# Designing a minibinder against a Streptomyces polyketide cyclase

A phenylalanine stands out on the first strand of this target, a polyketide cyclase from Streptomyces: an aromatic ring in a run of polar and aliphatic side chains. That strand, a nearby helix and a loop form the site for a 68-residue minibinder. All structures and outcomes here are computed, not measured, and could be mistaken.

Target sequence, possibly one domain of the protein: MGEFVNTVNIDIERGARTIYDYVATPRNWKGTHPVTYDVGGDVSAPAAAGAAWQEFVRSKAYDKTLNWRCTKAVPAKQWTIESADPFEPYPCEITYTFEELGPERTTFTRTLRVPFAGEENPISAEHIEQVERDSPEYLKKVKNLMEQGR

Starting binder: SSSARSRAAFERLARPLLRVFLRPPRSSGRSFAPIRSQENTIRGSNGDSFSLRVDADGRLRSDTRLAR

Folding the sequences together gives this model.
């Protein structure tokens, strides 16, 4: 089993729990993540393990529905979600981790993992380029919101 | 000759990331700061990997690891 992994991190002048509560609440993806047009389901609080919701993505000319499920939720430490939709036929997994460097300073890390079987890589250069572009922009927006809101 | 076959197979697996590496950076109006780092890795099932990493200085670095 091979894999593609994208990892991006950023230092945010805010406590880990405040950042966690914001990014683990899927309603906040609308207006923060570059391609999230809207979310559906019970999305107004941090998602616990077992929670599921929809993300409605508008990228270029396509509407796309991604079905997400939270698989691990450890407040201020780790939040892990998965979907089968963005990289069909392979699932993807997104993990947020939070390392407090001090009471108002946290390293926020987003890791995307796409496992694949066999010798063929299911992920295209175009998908990698989209992730490479969008993930840093998402993290920069989270930083700005967390630091400006205080 | 398993080394030559293994290298060729891994290079095909890593090709999508190699294409991203070879593209001109689209840095106009999109600064890397304040991002601390971004890394993209393709790993084969045998542990071979190819990675592209950008750190806060904005410089792109590559790393290839072949399991032997």
């Amino acid at each position: 089993m091979g894999e593609f992994v994208n990892t991006v991190n950023i230092d945010i002048e805010r406590g880990a729990r405040t950042i966690y509560d914001y990014v683990a609440t899927p309603r906040n993806w609308k207006g923060t993540h570059p391609v999230t047009y809207d979310v559906g389901g019970d999305v107004s609080a941090p998602a616990a393990a077992g929670a599921a919701w929809q993300e409605f993505v508008r990228s270029k000319a396509y509407d796309k529905t991604l079905n997400w499920r939270c698989t691990k939720a450890v407040p201020a430490k780790q939040w892990t979600i998965e979907s089968a939709d963005p990289f069909e036929p392979y699932p993807c997994e997104i993990t947020y981790t939070f390392e407090e460097l001090g009471p108002e300073r946290t390293t926020f890390t987003r890791t995307l993992r796409v496992p694949f079987a066999g010798e063929e890589n299911p992920i295209s250069a175009e998908h990698i380029e989209q992730v490479e572009r969008d993930s840093p922009e998402y993290l920069k927006k989270v930083k700005n919101l967390m630091e400006q809101g205080r | 000759s398993s080394s030559a076959r293994s290298r060729a197979a891994f290079e095909r697996l890593a090709r999508p990331l190699l294409r991203v590496f070879l593209r001109p950076p689209r840095s106009s109006g999109r600064s890397f700061a304040p991002i601390r780092s971004q890394e993209n890795t393709i790993r084969g099932s045998n542990g071979d990997s190819f990675s592209l990493r950008v750190d806060a200085d904005g410089r792109l670095r590559s790393d290839t690891r072949l399991a032997r």

The binder's first strand, R36 to R43, pairs through its backbone with target N9, T7, V5 and E3. Just before it, binder P34 and I35 rest against target I10 and K140. The binder's first helix lies across target S124, A125 and I128. The starting design is the first running best.

## Trial 1: R30->F, R36->N and T41->I

Under this variant, interaction with the target is predicted to be strongly disfavoured. Binder R36 loses its backbone pairing with target N9 and its salt bridge to D11, and position 41 no longer pairs with target V5. Binder R30 only grazes target E137, and its replacement finds no lasting partner. The binder adopts a different pose, and no single edit can be blamed.

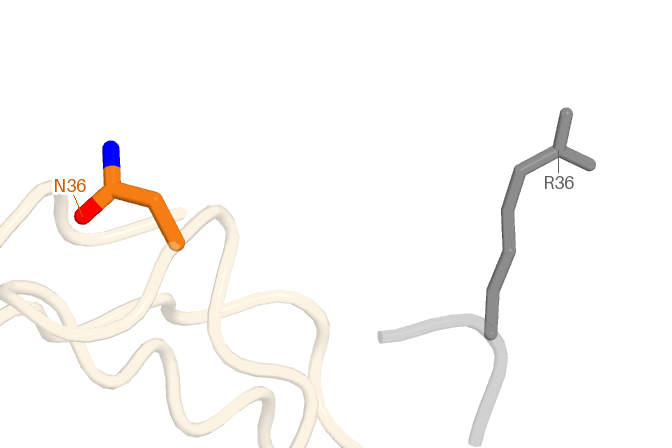
R36->N with the old binder overlaid on the new pose, old side chain gray and new orange; target residues, blue in these close-ups, are too distant to draw. These views use one predicted model apiece and draw its polar contacts as dashes; the discussion ignores those that don't recur across predictions.

## Trial 2: P16->L

Grafting P16->L onto the running best leaves its predicted grip on the target about the same. In the binder's helix, proline rests on target S124 and A125, while leucine touches only A125. Binder R36 gains a hydrogen bond to target T107 and R43 packs against E3, without net benefit. The edit is not kept.

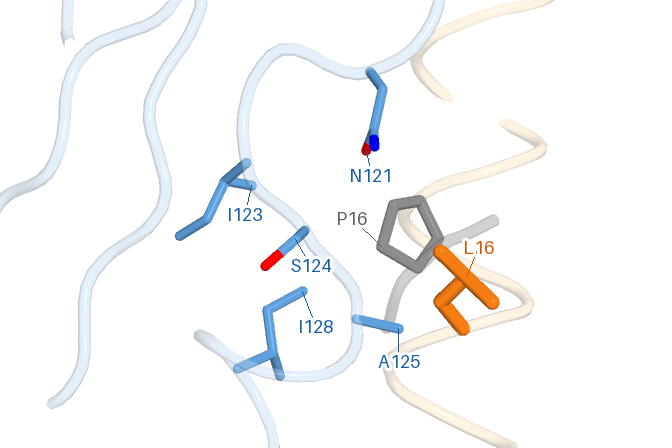
P16->L beside target S124, A125 and I128.

## Trial 3: R36->L, T41->S and R43->W

The likely effect of these edits is that binding gets much weaker. The original residues pair with target N9, V5 and E3, and the arginines form salt bridges to D11 and E3. The variant cannot be placed reliably. Neutral replacements cannot make those salt bridges, and serine favours strands less than threonine, so several causes are plausible.

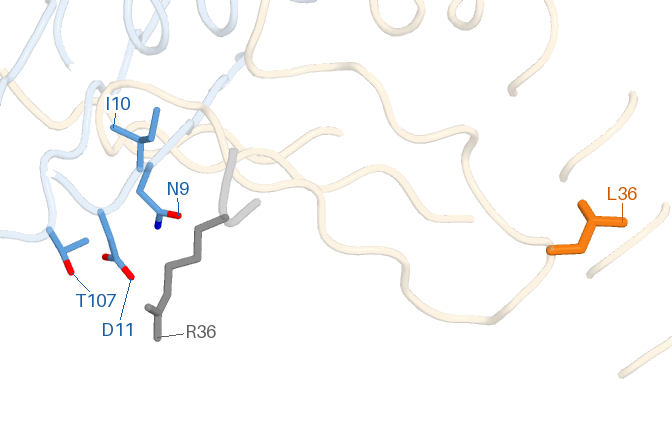
R36->L overlaid on the earlier pose, near target N9, I10, D11 and T107.

## Trial 4: P16->W

P16->W, when placed in the running best, leaves predicted binding roughly where it was. Tryptophan keeps proline's contacts with target S124 and A125 and reaches I128, but binder V20 loses I128. Binder S6 and A9 pick up target E119, and F21 meets E132. As with leucine, extra bulk seems to rearrange the packing without improving it, and proline stays.

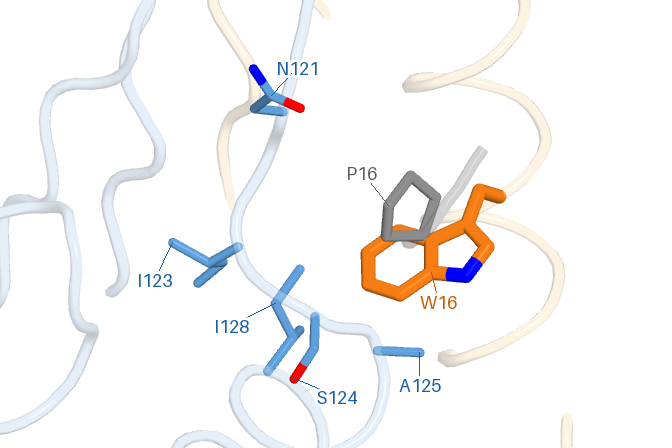
P16->W beside target S124, A125 and I128.

## Trial 5: L17->N, R36->Y and E39->H

The model says these edits greatly weaken the interface. In the running best, binder L17 covers target I128, R36 engages N9 and D11, and E39 pairs with T7. The variant has no dependable pose. Polar asparagine is probably a poor partner for I128, and tyrosine lacks the charge to match D11, but these effects cannot be separated.

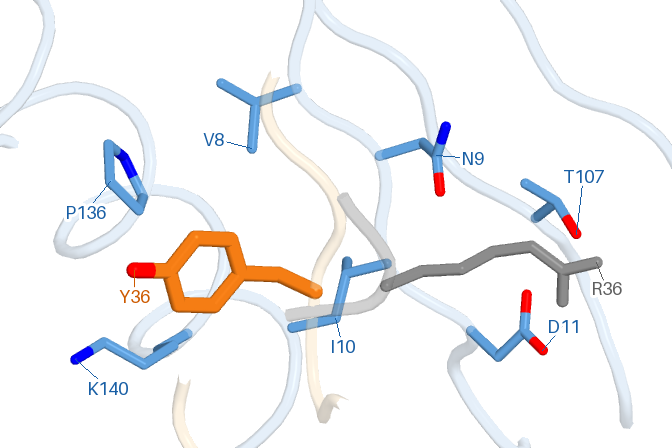
R36->Y near target N9, D11, T107 and K140.

## Trial 6: R36->P

With R36->P, the predicted affinity of the binder falls sharply. The links to target N9 and D11 disappear, and the binder sits elsewhere. Proline has neither a backbone NH to donate nor a positive charge, so it plausibly undermines both the strand pairing and the salt bridge.

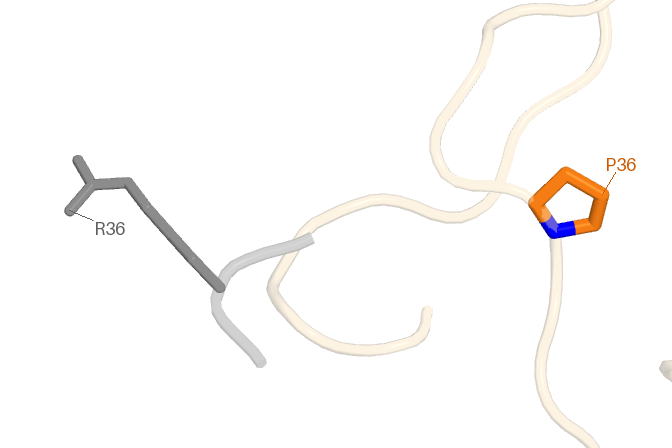
R36->P with the old binder overlaid on the new pose and no target residue within drawing range.

## Trial 7: R23->Q, R36->K and R43->M

Under this variant, the modelled interaction is heavily disfavoured. Binder R23 only brushes target E129, whereas R36 and R43 pair with the target strand and bridge to D11 and E3. No trustworthy pose emerges. Keeping a positive charge at 36 is not enough in this combination, though lysine itself may not be at fault.

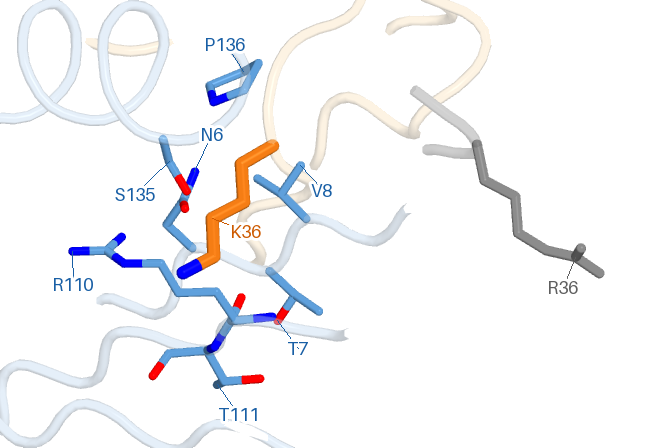
R36->K overlaid on the earlier pose, near target N6, T7, V8 and P136.

## Trial 8: E39->D

Grafting E39->D onto the running best is expected to loosen its grip drastically. Binder E39 meets target T7 through its backbone; aspartate holds no stable contact, and the pose changes. Since the charge is the same, a likely explanation is aspartate's poor fit to strands: its short side chain can compete for backbone hydrogen bonds.

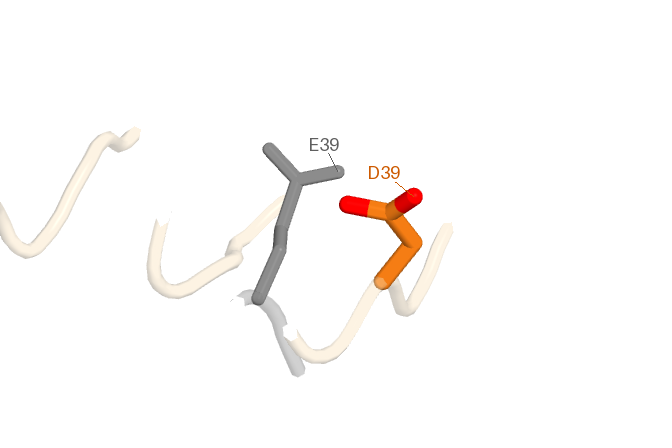
E39->D with the old binder overlaid on the new pose and no target residue near enough to show.

## Trial 9: S31->Q

The likely effect of S31->Q is that binding gets neither stronger nor weaker. This binder loop position hydrogen-bonds to target K140 through its backbone, which glutamine does as well as serine. Binder R36 gains a hydrogen bond to target T107, again without benefit. Serine stays.

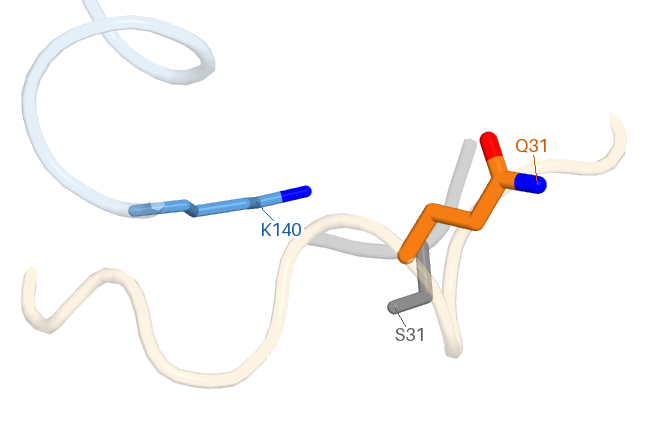
S31->Q beside target K140.

## Trial 10: V20->I

V20->I, when placed in the running best, favourably shifts predicted binding, and the variant becomes the new running best. Valine rests on target I128, while the longer isoleucine lies against E129 and E132, presumably along their nonpolar stems. Binder P16 moves from target S124 to I128, R19 forms a salt bridge with E129, and R36 reaches T107. Binder L17 loses its packing on I128, and R43 its salt bridge to E3. The added carbon appears to seat the binder's helix better on the target's.

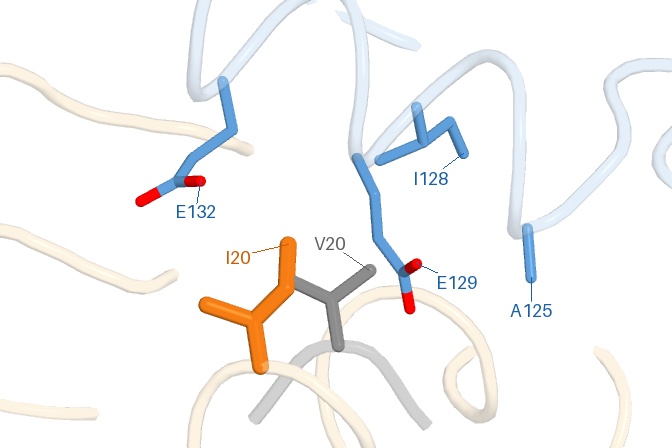
V20->I among target A125, I128, E129 and E132.

## Trial 11: R43->Q

The model says R43->Q severely weakens the interface. Backbone pairing with target E3 is lost as the binder takes another pose. Arginine's salt bridge is already absent in this running best, so its loss cannot be the explanation. A broader attraction to the acidic target surface may help position the strand.

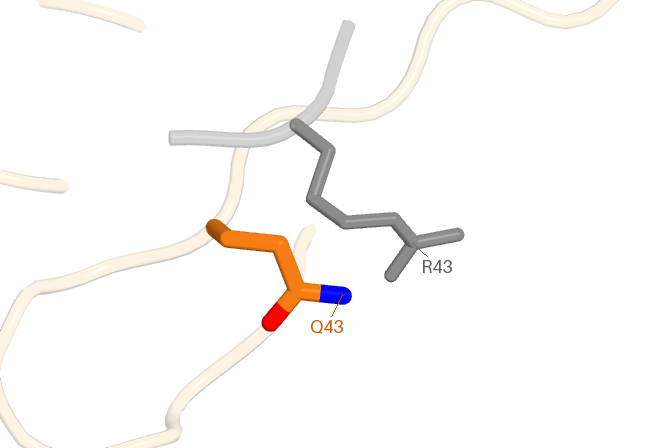
R43->Q with the old binder overlaid on the new pose and no target residue close enough to draw.

## Trial 12: L17->F, P24->V and I42->V

With these edits, predicted affinity rises, and all are carried into the new running best. Binder L17 only skims target I128, but phenylalanine packs against both I128 and F4. In the binder's strand, I42 lightly touches its surroundings, while valine settles on target F116 and N121. Position 24 has no lasting target contact either way.

Binder R12 gains target E120 and a backbone bond with N121, and R19 packs on E129. Binder L13 lets go of target F116, R19 of A125, and S31 of K140. Better filling around target F4 is an appealing explanation, but no edit is tested alone.

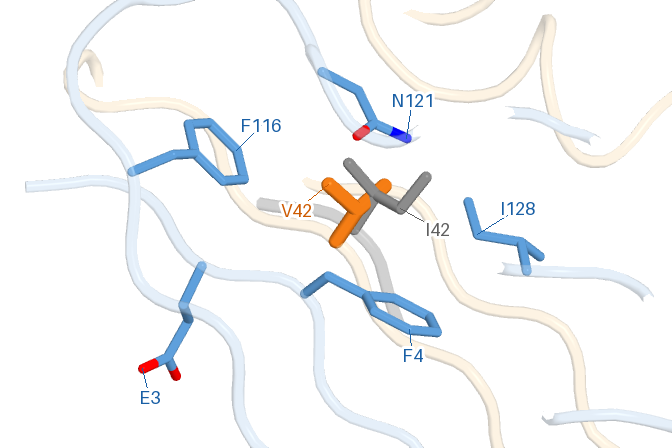
I42->V among target E3, F4, F116, N121 and I128.

## Trial 13: S28->Q

Under the S28->Q variant, interaction with the target is predicted to be disfavoured, so serine stays. Neither residue in this binder loop holds onto the target. Yet binder F17 loses target F4, and S45 loses its hydrogen bond to the E119 backbone. Local contacts do not explain these distant changes.

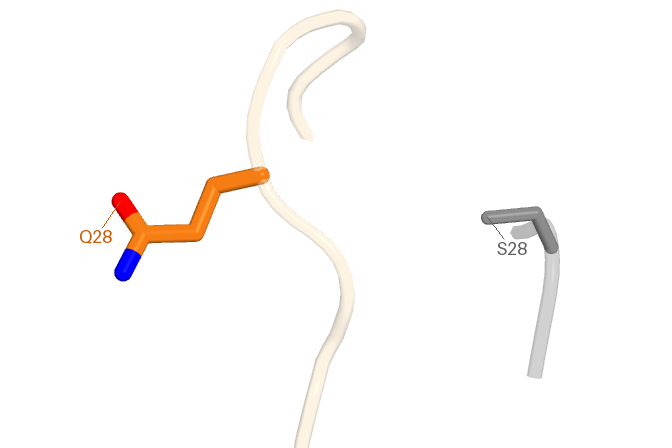
S28->Q with the old binder overlaid on the new pose and no target residue within drawing range.

## Trial 14: N40->S

Grafting N40->S onto the running best leaves its modelled grip essentially unchanged. Asparagine packs on target F4 and hydrogen-bonds to N6; serine keeps N6 and trades F4 for a bond to E132. Binder V42 takes up F4 and Q38 bonds to E132, while R23 loses its salt bridge there. The exchanges seem to cancel, and asparagine stays.

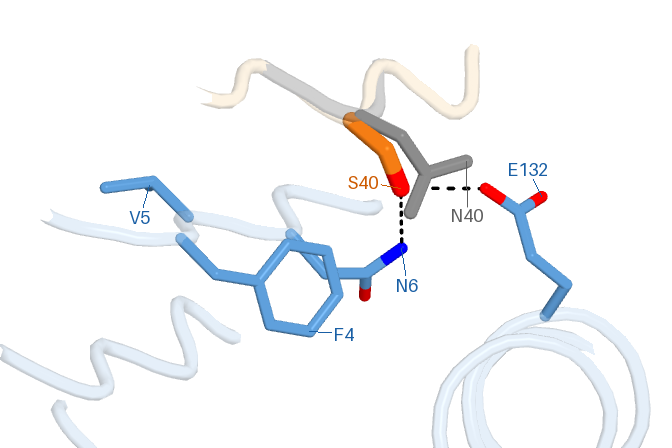
N40->S among target F4, V5, N6 and E132.

## Trial 15: E11->L

The likely effect of E11->L is that binding gets weaker, and the edit is dropped. Neither side chain at this binder helix position stays in touch with the target. However, binder R12 and S45 lose their bonds to the backbone of target N121 and E119. An indirect shift in the binder may be responsible.

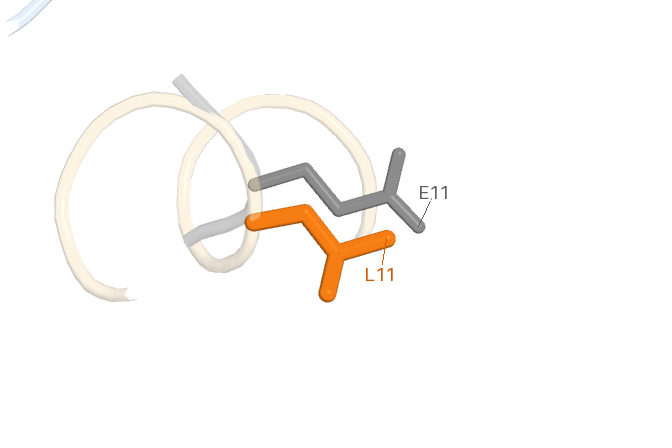
E11->L, with no target residue near enough to show.

## Trial 16: T41->M

T41->M, when placed in the running best, shifts predicted binding very unfavourably. Pairing with target V5 vanishes and the pose changes. Threonine's branched, polar side chain may hold the binder's strand in shape better than flexible methionine. Isoleucine and serine each supply only one of those traits and also fare badly, though only alongside other edits.

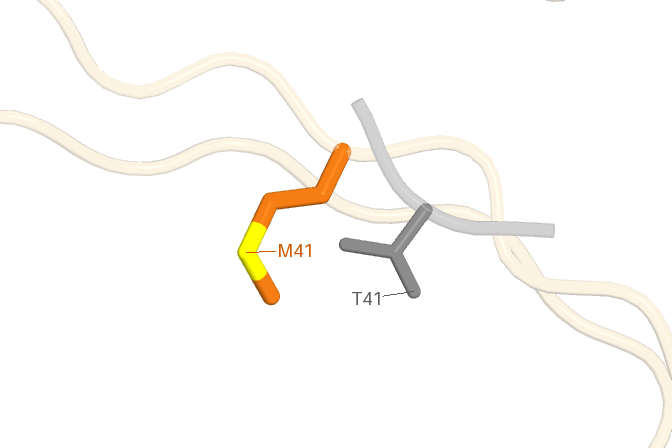
T41->M with the old binder overlaid on the new pose and no target residue close enough to draw.

## Trial 17: R43->Y

The model says R43->Y greatly weakens the interface. In this running best, arginine has both backbone pairing and a salt bridge with target E3. Tyrosine keeps neither, and the binder moves. Tyrosine generally suits strands, so this result, like glutamine's, points to a need for positive charge.

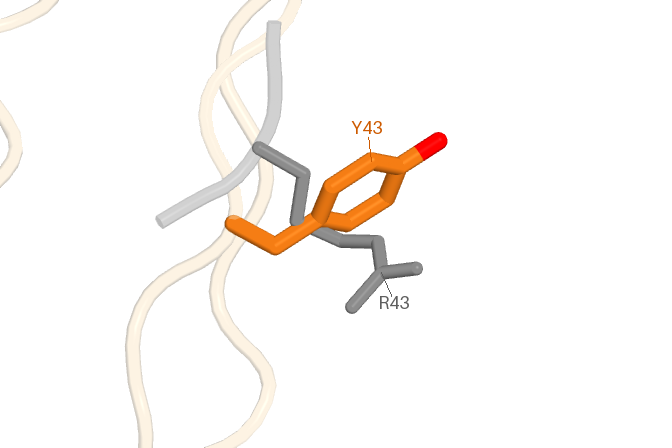
R43->Y with the old binder overlaid on the new pose and no target residue within drawing range.

## Trial 18: P16->Q, S31->D and E39->R

With these edits, predicted affinity falls, and none is kept. Binder P16 packs on target A125 and I128, whereas glutamine merely grazes N121. Binder D31 restores the backbone bond to target K140, and R39 preserves pairing with T7 despite the reversed charge.

Binder A9 gains target E119 and L13 regains F116. Binder R12 swaps packing on target E120 for a salt bridge, but both R12 and L13 lose their bonds to N121. Lost nonpolar packing at 16 may contribute, although the edits are not isolated.

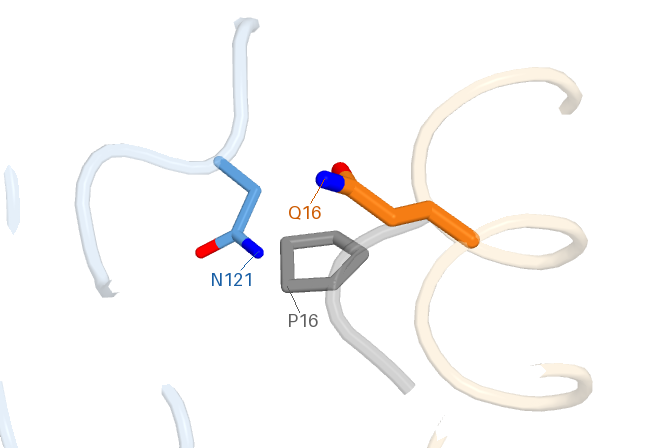
P16->Q near target N121, with the old binder overlaid on the new pose.

## What the predictions favour

The overall best is the trial 12 design, carrying L17->F, V20->I, P24->V and I42->V. It is predicted to bind better than the start, with a confidently modelled interface.

Final binder: SSSARSRAAFERLARPFLRIFLRVPRSSGRSFAPIRSQENTVRGSNGDSFSLRVDADGRLRSDTRLAR

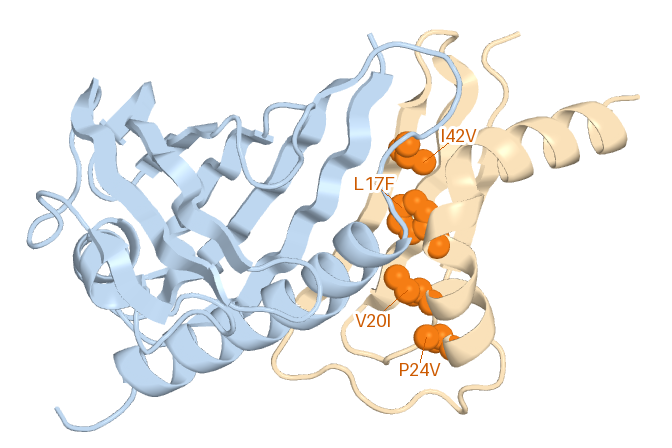
The final complex, target pale blue and binder pale orange, with side chains that differ from the start as orange spheres.

The predictions favour an intact binder strand paired with target E3 through N9, with arginine at 43 facing E3 and at 36 facing D11. The case for charge is clearer at 43, since only proline is tested alone at 36. They favour threonine at 41, a strand-compatible residue such as glutamate at 39, and a small hydrogen-bonding side chain at 40 for target N6. Binder P34, I35 and Q38 also make extensive contact, but are untested.

On the helix, they favour isoleucine at 20 against target E129 and E132, flanked by binder R19 and R23, and a nonpolar residue at 16 over target A125. Binder F17 against target F4 and I128, and V42 against F116 and N121, are supported only together with V24.

The edits to avoid, by these predictions, are proline at 36, aspartate at 39, methionine at 41 and neutral residues at 43. Positions away from the target also deserve care, since E11->L and S28->Q each weaken modelled binding without touching it.